# Side chains and strand pairing in a minibinder for a PRC-barrel protein

The target was a PRC-barrel domain-containing protein from Candidatus Woesearchaeota, possibly just one domain of it.

Target sequence: MKNISETYDMKVFTDQGAYFGDVNEAMVTATKVTGWRIKATRGSYLTRVIQNAKGVIVPHQLVQSIGDIMIINKAAVPSTREDDGQEQVDMTEHPSED

Starting binder sequence: SNLDFDGELRPMYQLVINHLLLAGTAAVFLFPSVTDADAREIIRRARMRARRRGVELDATFARDEEGTLTIAFRRRQ

Predicted starting complex, target first:
Amino acid sequence: MKNISETYDMKVFTDQGAYFGDVNEAMVTATKVTGWRIKATRGSYLTRVIQNAKGVIVPHQLVQSIGDIMIINKAAVPSTREDDGQEQVDMTEHPSED
Amino acid sequence: SNLDFDGELRPMYQLVINHLLLAGTAAVFLFPSVTDADAREIIRRARMRARRRGVELDATFARDEEGTLTIAFRRRQ
């Protein structure tokens, strides 16, 4: 059994082992936990790919397990290749300076 | 203009779309020093990228007392 206080600063990984960030706080309603504020940390996915953001709220539905670490669904953390597939449709616009 | 809205922020747009599709709740991001104008441009580009994947989204932003700007994205119903 984990108290919410035991989740603070817990490391968050995807189910493929990619380090995503650290738990900052739980987001709650009167009846349930709804999500998790995950802070960007050195070496984490969030820091590498979203440098101007300090955190993201991951919906609780995407959390697979909470133990010594938190595991989130890898499908919520796409590779940049999936993004490139959509970008090829628009590459005639050349987004270089925009 | 100080942000690379198409390159540096591209992974964020993908996270937004995936969180909305998989969870059906808001996708929420926190920024320590993004301006209101930058937030509007982020939202505009997120909408554009989502539309390419068949997703219509709405977004709002608000700033707290410490200056942190929160952007919440929701799927348009």

All structures and effects on binding described here were computed, and none was tested by experiment.

## The binder's helices and first strand

With P11K+M12Q+R49Q, the predicted hold of the binder on the target loosened. Positions 11 and 12 lay in the binder's first helix and position 49 in its second. The substitutions replaced two nonpolar side chains with polar ones and removed an arginine. Neither the starting design nor this mutant could be placed reliably on the target, so contacts offered no explanation. The starting design remained the reference, the best design so far against which each mutant was compared.

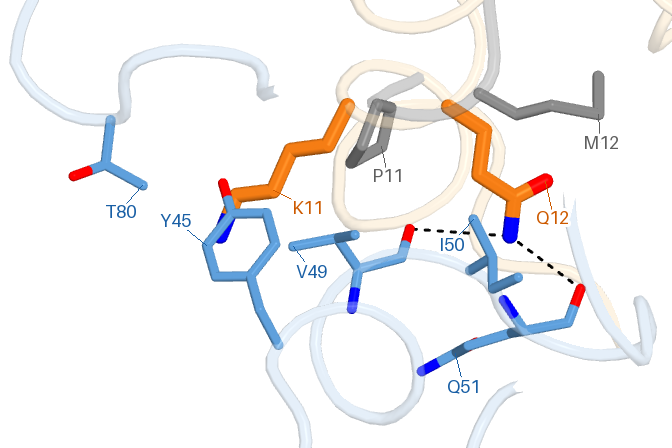
Binder substitutions P11K+M12Q are shown with target Y45, V49, I50, Q51 and T80, with old side chains in gray, new ones in orange and target residues in blue. Each close-up shows one of several predicted models, with close polar atoms joined by dashes; the text counts only contacts that most of the models share.

For L22K, the model expected binding to fall. This substitution put a flexible, charged side chain in place of a hydrophobic one near the end of the first helix. Again neither design had a trustworthy placement, so the loss could not be traced to a contact, and the leucine stayed.

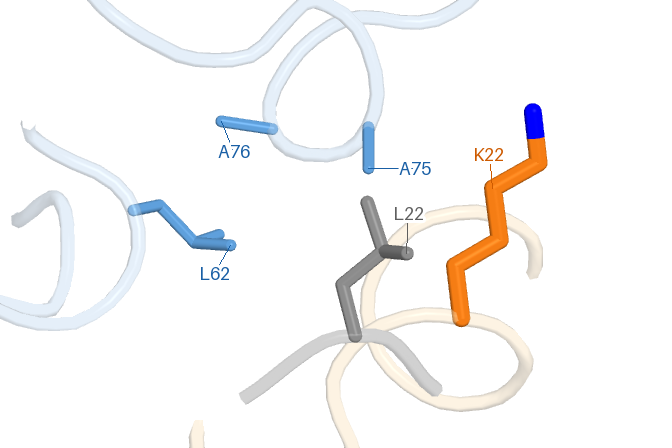
Binder substitution L22K is shown with target L62, A75 and A76.

F29I seemed to enhance predicted affinity greatly. The binder now took up a defined position, with I29, in its first strand, resting against target V56. Isoleucine is smaller than phenylalanine and branches at the β-carbon, a shape that favors an extended backbone. It may therefore have steadied the strand, fitted the target's surface better, or both. This mutant became the reference.

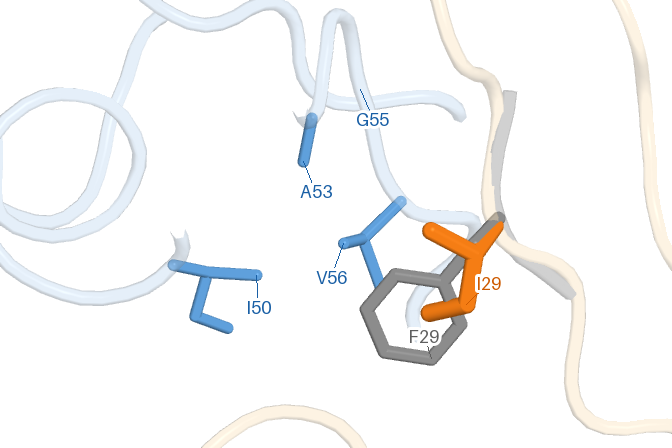
Binder substitution F29I is shown with target I50, A53, G55 and V56.

With L9I+P11M+A23K, the modeled hold on the target loosened sharply. All three positions belonged to the first helix. In the reference, L9 grazed target Q51, P11 lay against target V49, and A23 sat against target P59 and Q61. The mutant had no reliable placement. A long, charged lysine may have been hard to fit where alanine had been, but the other two substitutions could equally have been responsible. None was kept.

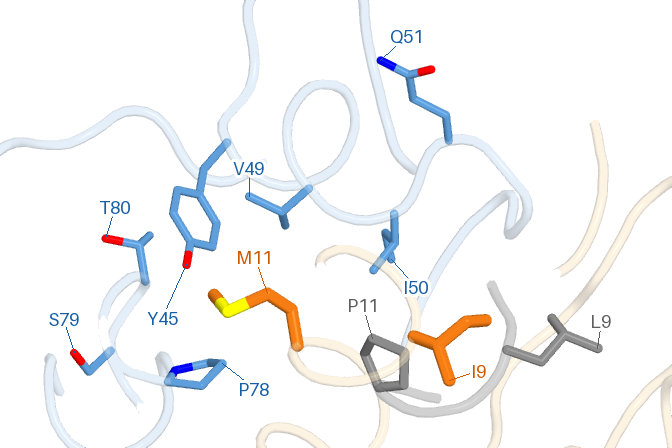
Binder substitutions L9I+P11M are shown with target Y45, V49, I50, Q51, P78, S79 and T80.

## The paired strands and the helix face

For L30F, the model expected binding to hold about level. Binder L30, in the first strand, had touched target R37 and G55 while its backbone formed hydrogen bonds with target K54 and G55. Phenylalanine preserved all of this and also reached target V56 and I57, although binder H19 lost its contact with target L62. The site evidently had room for a ring, but touching more residues brought no clear advantage. The reference was unchanged.

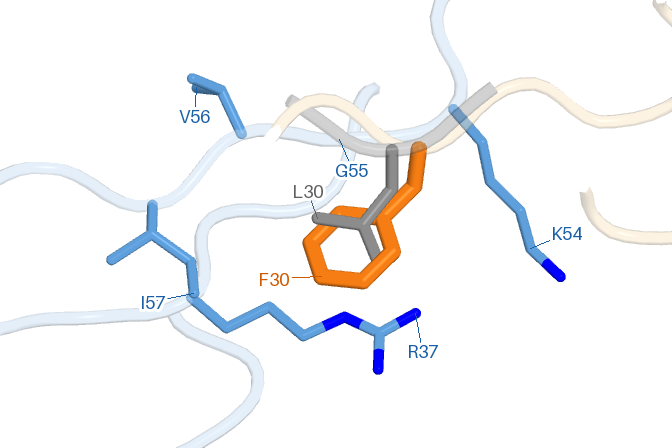
Binder substitution L30F is shown with target R37, K54, G55, V56 and I57.

L15F seemed to diminish affinity in the prediction. From the first helix, binder L15 had fitted against a hydrophobic patch made of target F20, I50 and P78. Phenylalanine kept P78 but exchanged the other two for V56 and A76. Nearby, binder Q14 lost target P78, and binder H19 lost target V58 and L62. The rigid ring probably fitted the patch less well and disturbed the seating of its neighbors, so leucine was retained.

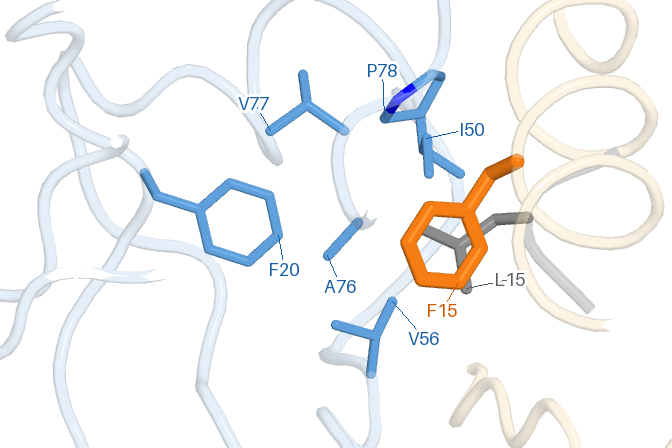
Binder substitution L15F is shown with target F20, I50, V56, A76, V77 and P78.

With L30Y+R53D+E66Q, the computed hold on the target weakened. Tyrosine reproduced the leucine's contacts with target R37 and G55, along with the backbone hydrogen bonds. Binder position 53, in the second helix, had no lasting contact before or after its charge was reversed. Binder E66, in a loop, had brushed target K54, whereas glutamine did not, and binder L15 also came away from target I50. Losing an acid near a lysine may have contributed, but the three effects could not be separated. The set was discarded.

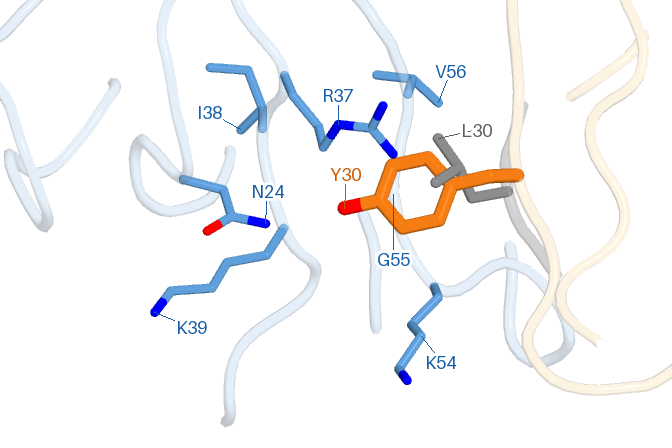
Binder substitution L30Y is shown with target residues including R37, K54, G55 and V56.

For L22N, the model expected binding to fall steeply. Binder L22 had nestled against target L62 and A75, and with asparagine the complex lost its defined arrangement. A short, polar amide covers such a nonpolar surface poorly and is costly to bury without hydrogen-bond partners. Together with the earlier lysine result, this suggested that position 22 needed a hydrophobic side chain. L22 stayed.

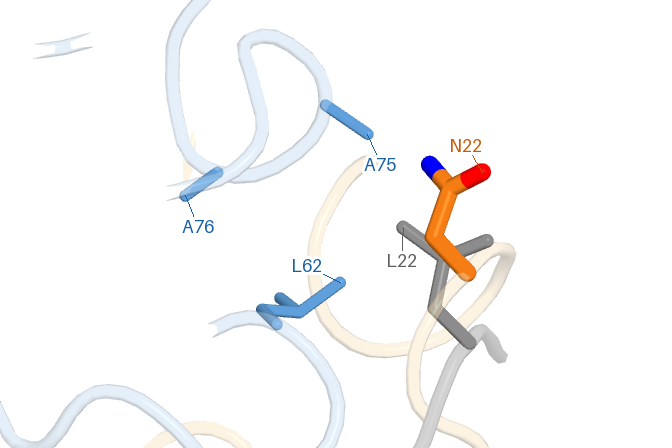
Binder substitution L22N is shown with target L62, A75 and A76.

L30P seemed to diminish predicted affinity severely. The backbone of binder L30 had paired with target K54 and G55, but the proline mutant could not be docked with confidence. Proline has no amide hydrogen to donate, and its ring restricts the backbone. Since phenylalanine and tyrosine had both preserved the pairing, the damage here probably arose in the main chain. The substitution was dropped.

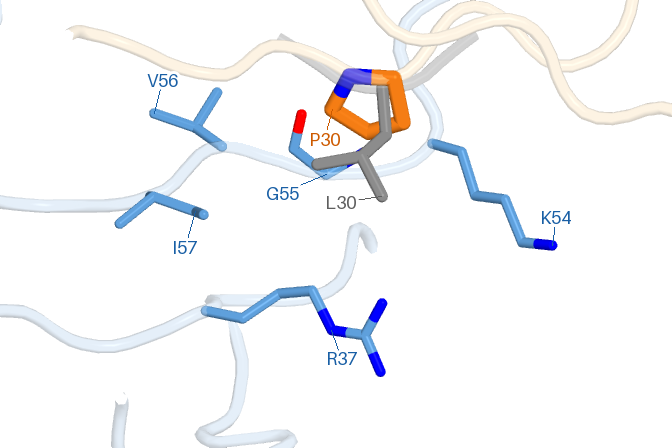
Binder substitution L30P is shown with target R37, K54, G55, V56 and I57, with the mutant laid onto the reference pose.

## The N-terminal end and the strand register

With L3F+E8P+T25V, the predicted hold on the target tightened greatly. In the binder's N-terminal loop, F3 lay against target N52, as leucine had. P8 kept the glutamate's contact with target Q51 and stood near the start of the first helix, where proline is usually well tolerated. At the beginning of the first strand, T25 had only skimmed target P59, while valine packed against it. Exchanging a hydroxyl for a methyl group plausibly suited that nonpolar ring.

The strand's register, meaning which residues faced each other, also changed. Binder A27 took over from V28 both the backbone hydrogen bonding and the packing with target I57. Binder I29 replaced L30 against target R37 and now paired with target K54 and G55. No single substitution could be credited with the gain, and all three were carried into the new reference.

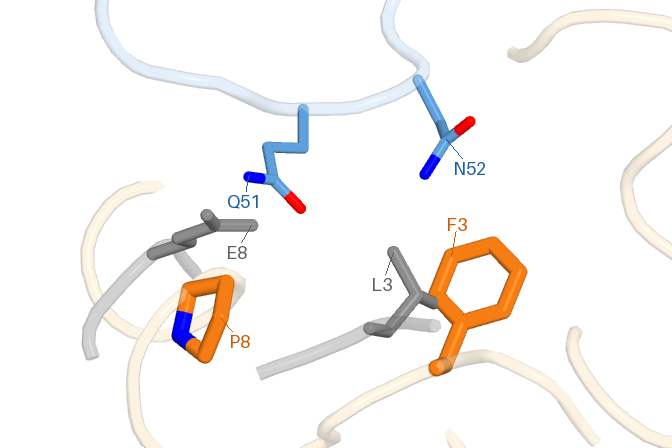
Binder substitutions L3F+E8P are shown with target Q51 and N52.

For Q14E, the model expected binding to stay about the same. Binder Q14, in the first helix, had leaned on target P78, and glutamate did likewise. The two side chains are nearly identical in shape, so this contact probably depended little on charge. The reference kept its glutamine.

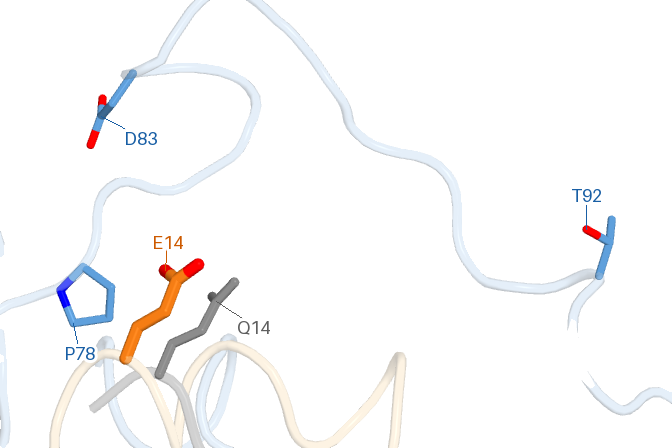
Binder substitution Q14E is shown with target P78, D83 and T92.

V28P seemed to reduce predicted affinity drastically. Binder V28 had made only glancing contact with target G55 and V56, yet the mutant had no dependable placement. Position 28 lay between A27 and I29, both of which bonded to the target's backbone, and proline probably distorted the strand that carried them. Valine was retained, illustrating that a residue with little direct contact could still matter.

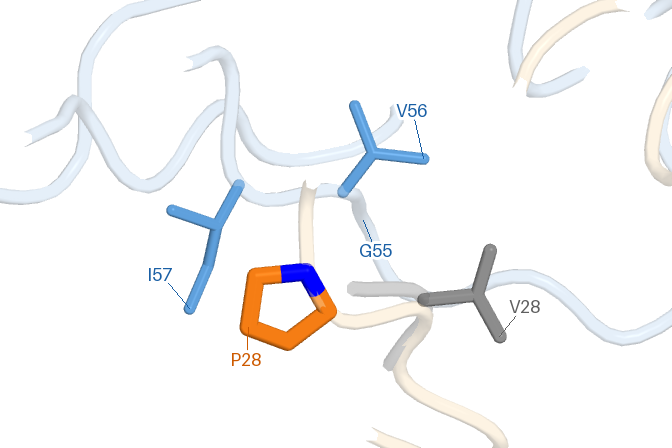
Binder substitution V28P is shown with target G55, V56 and I57, with the mutant laid onto the reference pose.

## The second helix and the polar contacts

With R53L, the modeled hold on the target was essentially unchanged. Neither arginine nor leucine at this position in the binder's second helix touched the target consistently. Both residues suit a helix, and there was apparently no interaction to lose or gain. The reference stood.

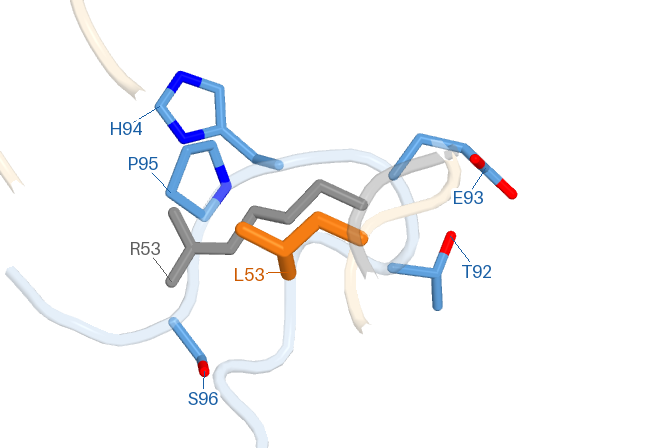
Binder substitution R53L is shown with target T92, E93, H94, P95 and S96.

For N18V, the model expected binding to fall sharply. Binder N18, in the first helix, had formed a hydrogen bond to the backbone of target A75. Valine's side chain could not make that bond and found no steady contact. The binder shifted, and a new salt bridge between binder R49 and target E87 did not make up the loss. The asparagine had probably helped to fix the helix in position, though valine's poor helix propensity may also have counted. N18 was kept.

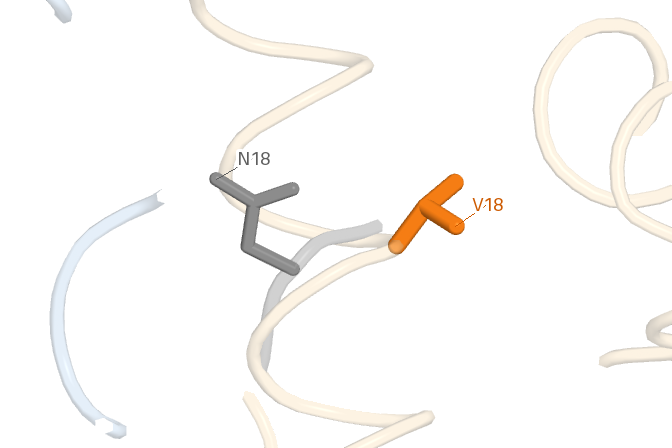
Binder substitution N18V is shown with the old binder laid onto the new pose and no target residue close enough to be drawn.

R53Q seemed to leave predicted affinity intact. Like arginine and leucine, glutamine made no persistent contact with the target. Similar results for charged, hydrophobic and neutral polar residues suggested that binder position 53 contributed little to the interface. The reference did not change.

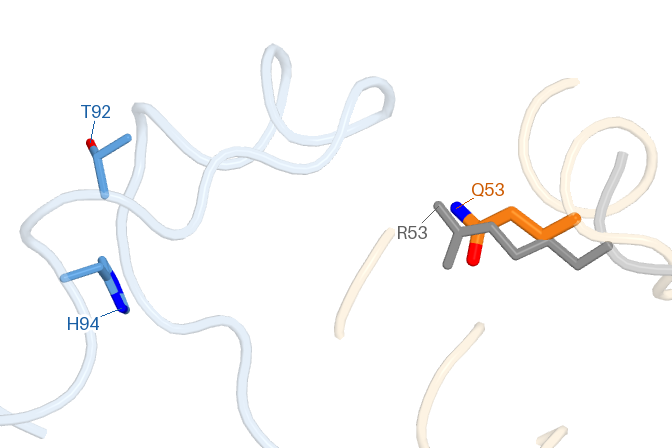
Binder substitution R53Q is shown with target T92 and H94.

With L30E, the predicted hold on the target loosened greatly. In the reference, binder L30 rested on target A53. Glutamate instead touched target R37 and G55, formed a salt bridge with R37, and paired its backbone with target K54 and G55. The binder moved as its strand slipped back to the earlier register. Binder V28 reclaimed target I57 from A27, binder I29 lost target R37, and binder P32 met target K54. The salt bridge may have drawn the strand into a less favorable alignment, at a cost that outweighed the new attraction. The substitution was not kept.

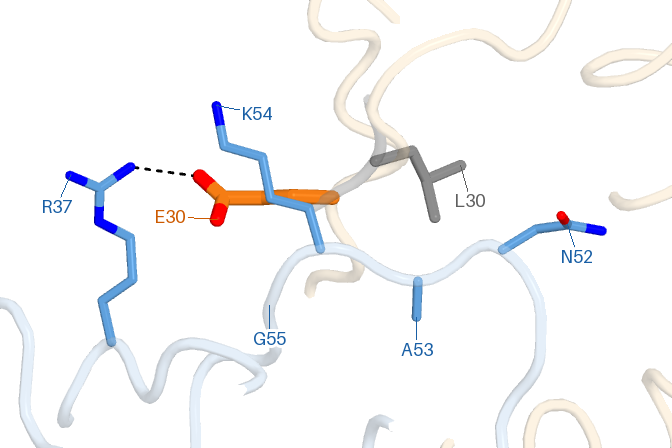
Binder substitution L30E is shown with target R37, N52, A53, K54 and G55.

## The complete interface

The best design overall carried L3F+E8P+T25V+F29I. It had a confidently modeled interface and was predicted to bind far better than the starting design.

Final binder sequence: SNFDFDGPLRPMYQLVINHLLLAGVAAVILFPSVTDADAREIIRRARMRARRRGVELDATFARDEEGTLTIAFRRRQ

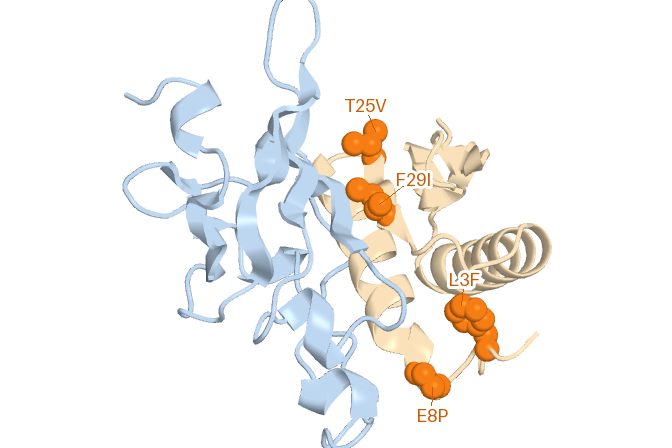
The whole final complex is shown with the target in pale blue, the binder in pale orange and the side chains that differ from the start as orange spheres.

The predictions favored a binder that laid a strand along target residues 54 to 57. Binder A27 paired with target I57, while binder I29 paired with target K54 and G55 and packed against R37 and V56. Isoleucine at 29 was the only substitution to give a gain on its own. Nonpolar residues flanked this stretch, with binder V25 on target P59, and binder L30 and F31 on target A53. Binder F3 and P8 met target N52 and Q51, although their benefit was seen only in combination with V25.

Beside the strand, the models favored a helix with well-fitted hydrophobic side chains: binder L15 on target F20 and P78, and binder L22 on target L62, A75 and A76. Polar side chains reached the target's backbone, binder N18 at A75 and binder H19 at A76, though only N18 was probed by substitution. Position 14 accepted glutamine or glutamate, and position 53 tolerated several kinds of side chain.

The predictions argued against proline at strand positions 28 and 30, glutamate at 30, lysine or asparagine at 22, phenylalanine at 15 and valine at 18. Extra contacts and new salt bridges did not by themselves improve predicted binding, which appeared to depend more on keeping the strand in register and the helix well seated.